Mutations in a minibinder against a bacterial rhodanese domain-containing protein

The target was a bacterial rhodanese domain-containing protein, with the sequence: MHGIVYQISTSPIDCDDYIGIDTVSEGDMAGFDYLYDTEESERSELIHDLVERILPKGMFTLDTDNETLVYQGGFEAWRKSYLDLIRTKTEAIDEDNIMEWIGPAYQLQKTIVNPLESPDYFVLESDSYGTAERSRELMLLVSKLEAGAKLYIGEILGYHA

The starting minibinder had the sequence: STAAEEFDAEVNEKYIDAKKNGNPPTKEEADDLADKVQDFLWDLKDGLAEGELDEFELKLLDKLENVLDAIEYEYGV

Predicted structure:
Amino acid sequence: MHGIVYQISTSPIDCDDYIGIDTVSEGDMAGFDYLYDTEESERSELIHDLVERILPKGMFTLDTDNETLVYQGGFEAWRKSYLDLIRTKTEAIDEDNIMEWIGPAYQLQKTIVNPLESPDYFVLESDSYGTAERSRELMLLVSKLEAGAKLYIGEILGYHA
Amino acid sequence: STAAEEFDAEVNEKYIDAKKNGNPPTKEEADDLADKVQDFLWDLKDGLAEGELDEFELKLLDKLENVLDAIEYEYGV
């Protein structure tokens, strides 16, 4: 498994507060073999992927410097879709499959903690030390935003698990 | 597409059929396959968002999601 770790904050991040390969806690959600520095040339593409592929479509736009995400709204509609998805996946569980090793119940559990279905992790509202979280925690942060609010991107790391 | 059919065959050989024949992949082989599955899923999801996937590719997307989940659980990758 491989992916990206994004440091994200609702306030500007001083470069001294950037996370590094040795300052990310795995918590309960991550099991990294190793973290590595991404290339400076990759940063713009990785931020673009965060906005256009990972976050719900149209929920954020990049500003002119391409390192600040501007919230456009849409959390309430997304929250309804998240609830509908959970209900649909719950209905896939029955007496025949409830005890399956990797069955619909396991799939529901994964959807609850990672609703954006991203292999990536997020370190939210941290100084240079932070915990890698899945997309549910990112969307919890988004739930508190008003339209026009900004998210600031700090360090971007790669991981292998 | 031809790329999708070829990758489906690779997954069958290295994981699905290997397990059925009593020759499950090693952790190193499973780790390599998981990385490839993730890369292919990235491309399939891009095509899904654009409405470009055919019926085979839609079925492959679902299959690869399940394969990835299974490898992650079984091998801890």

All structures here were computed rather than measured, and each effect on binding was a prediction drawn from how a model scored the interface.

The first design combined W42L, D62L and D69S. On the binder's second helix, W42 had rested against target D49 and R53. On the third, D62 had no lasting contact, while D69 met target Y106, Q107 and K110, the last through a salt bridge. The design ranked higher than the start and was carried forward. S69 kept all three partners, now hydrogen bonding to both Q107 and K110, and L62 made no steady contact. L42 only grazed the target, but binder D43 gained a salt bridge to R53, perhaps through room left by the tryptophan. No single mutation could be credited.

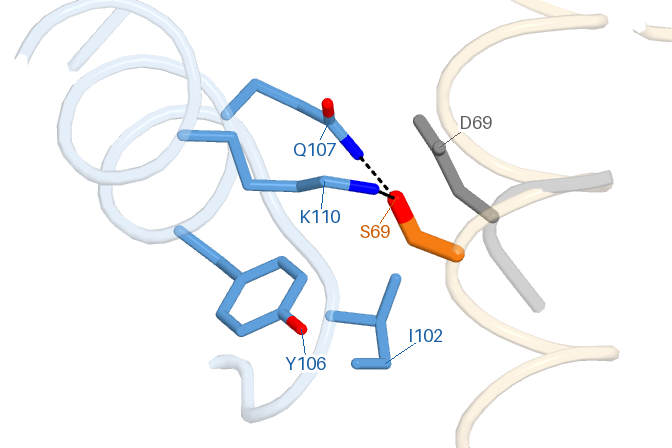
D69S with target I102, Y106, Q107 and K110, showing the old side chain in gray, the new one in orange and target residues in blue. Each close-up shows one of several predicted models, with close polar atoms joined by dashes; the text counts only contacts that most of the models share.

D35V and N66V came next, replacing binder residues that hydrogen bonded to target H2 and Q107, respectively. This design was far inferior by the score and yielded no reliable pose. Valine's side chain cannot hydrogen bond and suits helices poorly, and either property may have mattered.

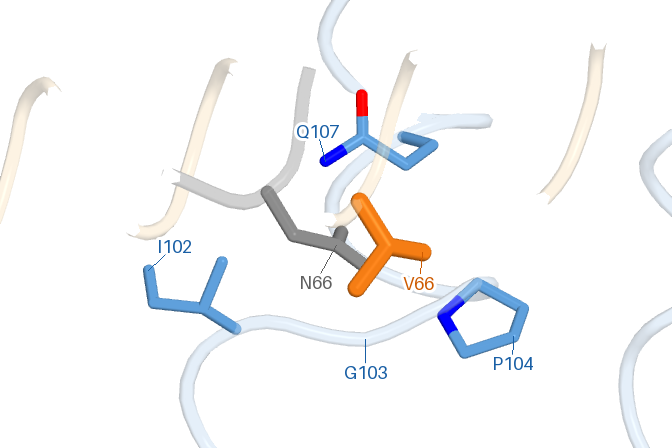
N66V with target I102, G103, P104 and Q107.

A70K lengthened a third-helix residue that had only brushed target I102. The design ranked about level with the best design so far and was not kept. The lysine lay against I102, but that extra contact apparently added little.

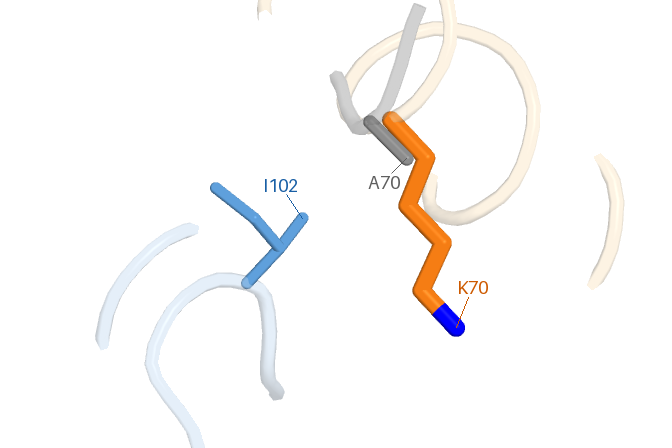
A70K with target I102.

Q38N shortened a binder side chain resting on target P119, while N66G removed the one bonded to target Q107. The ranking hardly moved, and neither was retained. N38 still reached P119, whereas G66 made little contact, suggesting that the bond from N66 was dispensable here.

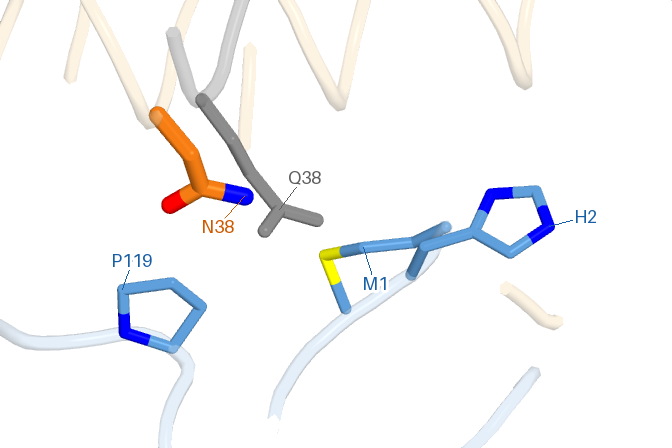
Q38N with target M1, H2 and P119.

A70K returned alongside E65Q. Binder A70 had scarcely met target I102, and E65 had formed a salt bridge with target K89 while lying near the like-charged E117. The pair proved superior by the score and became the best design so far. K70 again lay against I102, and Q65 hydrogen bonded to both K89 and E117. Since A70K alone had changed little, E65Q probably drove the gain: a neutral amide can partner both charges without repelling either.

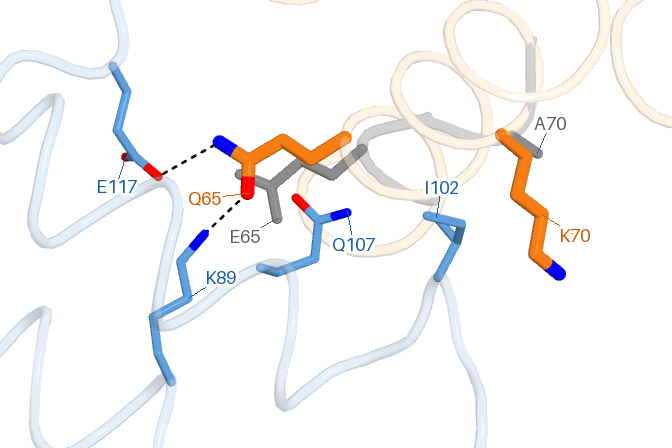
E65Q and A70K with target K89, I102, Q107 and E117.

E72D shortened a third-helix residue that touched target M1 and paired with target K110. The design was comparable by the score, and E72 stayed. Aspartate preserved the M1 contact but lost the salt bridge, which therefore seemed to contribute little.

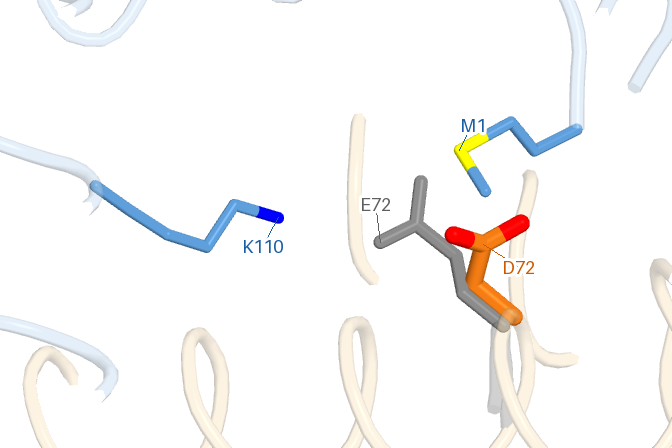
E72D with target M1 and K110.

L42Y, Q65Y and V77Y introduced three tyrosines. Binder L42 had lightly touched target R53 and P119, Q65 had bridged K89 and E117, and the terminal V77 had rested on target D33. The design ranked far lower, and the model could not place it with confidence. A bulky ring may have fitted poorly between K89 and E117, though the other two mutations could also have been responsible.

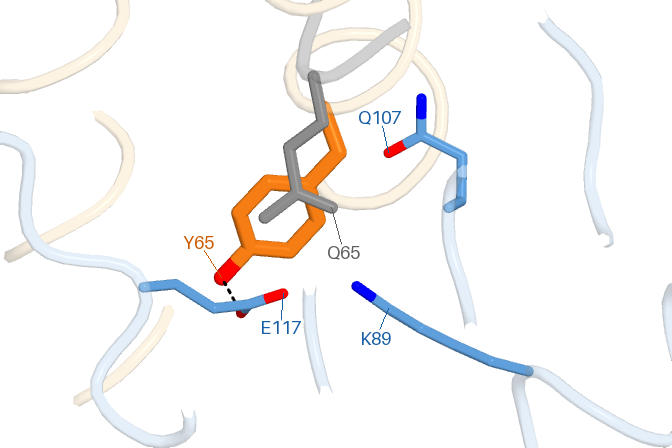
Q65Y with target K89, Q107 and E117.

D35N and Q65R altered the binder's hydrogen-bond partner for target H2 and its link between target K89 and E117. By the score this design was much inferior, again without a dependable pose. Arginine might have been repelled by K89, or H2 might have preferred a charged partner at binder position 35.

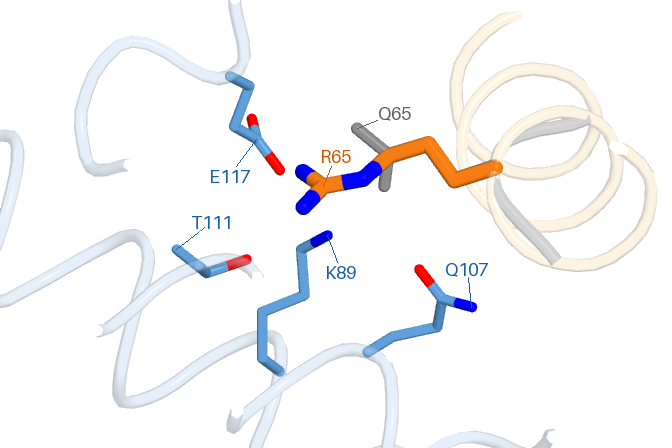
Q65R, laid onto the earlier design's pose, with target K89, Q107, T111 and E117.

L48E put an acid at a second-helix position that had no consistent target contact. It ranked higher and joined the best design so far. Binder E48 lay near target E117, normally an unfavorable pairing, while binder K45 gained a salt bridge to E117. The effect may have been indirect, as the new residue's own contacts did not explain it.

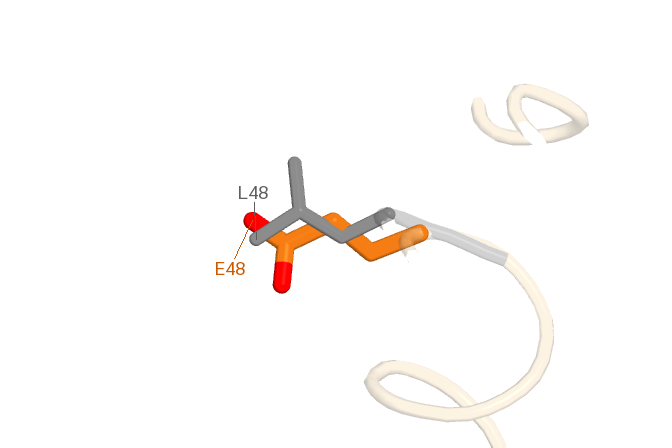
L48E, with no target residue close enough to be drawn.

D31Y, Q65T and N66S followed. Binder D31 had only skimmed target M1, Q65 had bonded to K89 and E117, and N66 had fitted against I102, G103 and Q107. The combination fell far lower in rank. Y31 reached target H160 and A161, but T65 and S66 made only slight contact, and binder D43 lost its salt bridge to R53. Because glycine had been tolerated at position 66 in an earlier design, losing the Q65 bonds seemed a likelier cause than shortening N66.

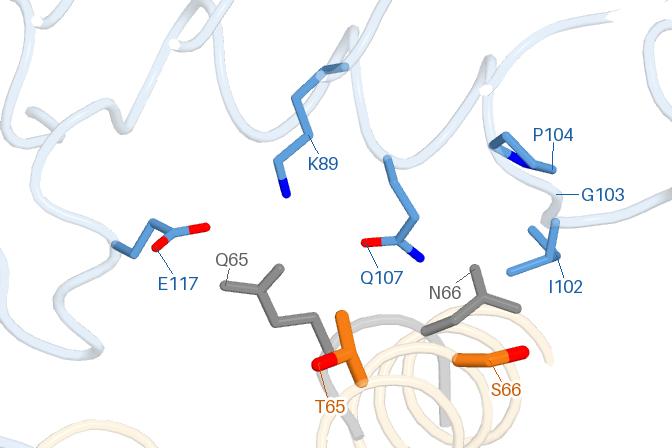
N66S and Q65T with target K89, I102, G103, P104, Q107 and E117.

D31Q and Q65D revisited the binder residues that grazed target M1 and linked target K89 to E117. This pair was far inferior by the score. Q31 reached target H160 and A161, while D65 bonded to neither former partner, and the D43 salt bridge to target R53 again vanished. Aspartate was probably too short to stand in for glutamine, although D31Q may have shared the blame.

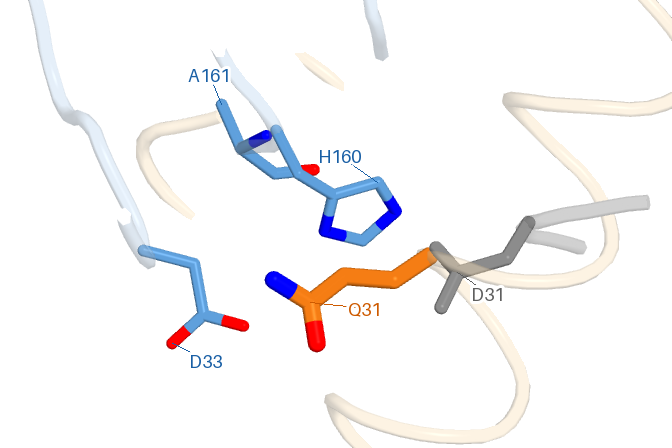
D31Q with target D33, H160 and A161.

K70I exchanged the binder lysine lying against target I102 for a branched hydrophobic residue. It ranked lower and was dropped. I70 still touched I102, but binder N66 lost contacts with I102 and Q107. Branching near the backbone, absent in alanine and lysine, may have disturbed the local fit.

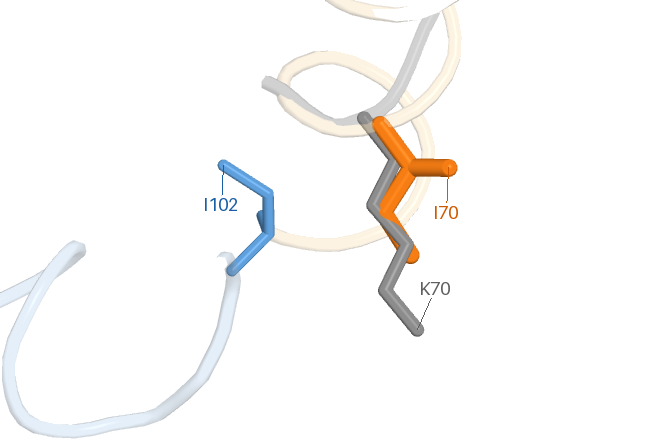
K70I with target I102.

D46W and E50L replaced two second-helix acids that had formed salt bridges with target R53 and K57, respectively. The resulting design ranked far lower. W46 spread over target E52, R53 and K57, and L50 still touched K57, yet both salt bridges were gone. Added bulk apparently could not replace charge pairing on this basic patch.

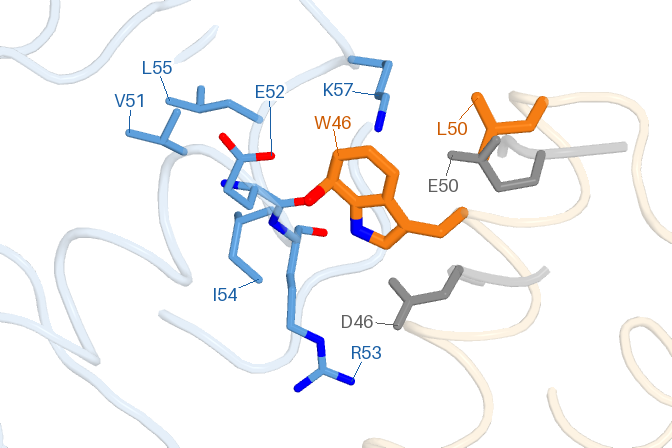
D46W and E50L with target V51, E52, R53, I54, L55 and K57.

L42F, E72D and Y73F were combined. Binder L42 had rested on target P119, E72 had met M1 and K110, and Y73 had lain against W101 and I102, hydrogen bonding to W101. The design was roughly equal by the score and was not adopted. F42 touched target R53 and I54, D72 kept only M1, and F73 stayed against W101. The tyrosine hydroxyl seemed expendable, unless gains and losses had cancelled.

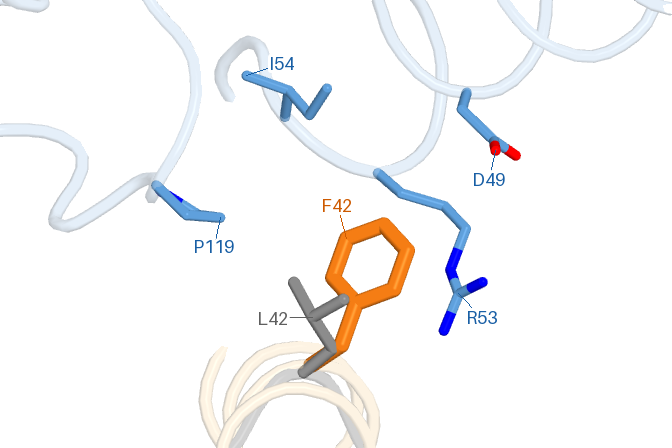
L42F with target D49, R53, I54 and P119.

Q38E and D43F changed the charge of the second helix at two sites. Binder Q38 had touched target M1 and P119 and bonded to the H2 backbone, while D43 had paired with target R53. The design was greatly inferior by the score. E38 made only faint contact with M1 and H2, and F43 had no steady partner. Losing the salt bridge or putting a charge near the nonpolar P119 could each have been costly.

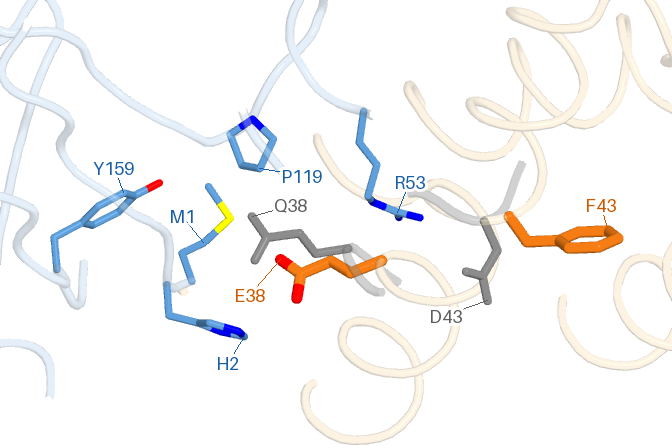
Q38E and D43F with target M1, H2, R53, P119 and Y159.

P25M, in a binder loop, and V67T, in the third helix, changed residues with no lasting target contact. The design ranked higher and was kept. Neither new residue engaged the target, though binder D31 gained hydrogen bonds to target H160 and the M1 backbone. A subtle shift in the binder was possible, but the contacts did not reveal how it arose.

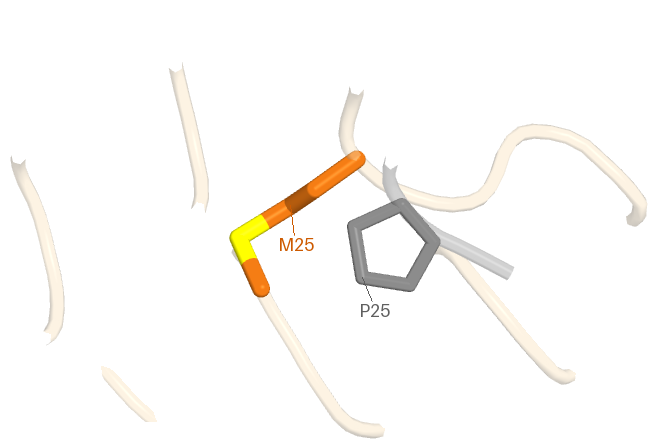
P25M, with no target residue close enough to be drawn.

That design was the best overall, ranking far higher than the start with a confidently predicted interface. It carried P25M, W42L, L48E, D62L, E65Q, V67T, D69S and A70K, giving the sequence: STAAEEFDAEVNEKYIDAKKNGNPMTKEEADDLADKVQDFLLDLKDGEAEGELDEFELKLLLKLQNTLSKIEYEYGV

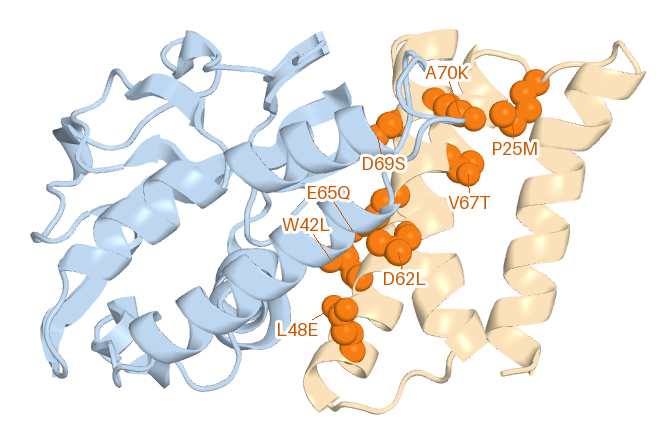
The final complex, with the target in pale blue, the binder in pale orange and side chains that differ from the start as orange spheres.

The predictions favored a largely polar interface carried by two binder helices. On the second helix, D31 and D35 bonded to the target's M1, H2 and H160 region, and Q38 and L42 rested on target P119. Binder acids at 43, 46 and 50 paired with target R53 and K57, while K45 paired with target E117. On the third helix, the favored residues were glutamine at 65 between target K89 and E117, a small polar serine at 69 beside Q107 and K110, and an aromatic ring at 73 against W101. Binder positions 66 and 72 tolerated shorter residues in some designs, and several kept mutations had little direct contact.

The predictions disfavored isoleucine at binder position 70, hydrophobic replacements for the acids facing target R53 and K57, and every design that replaced D31, D35 or Q65. Apart from K70I, those warnings came from combined mutations, so each position's share remained uncertain.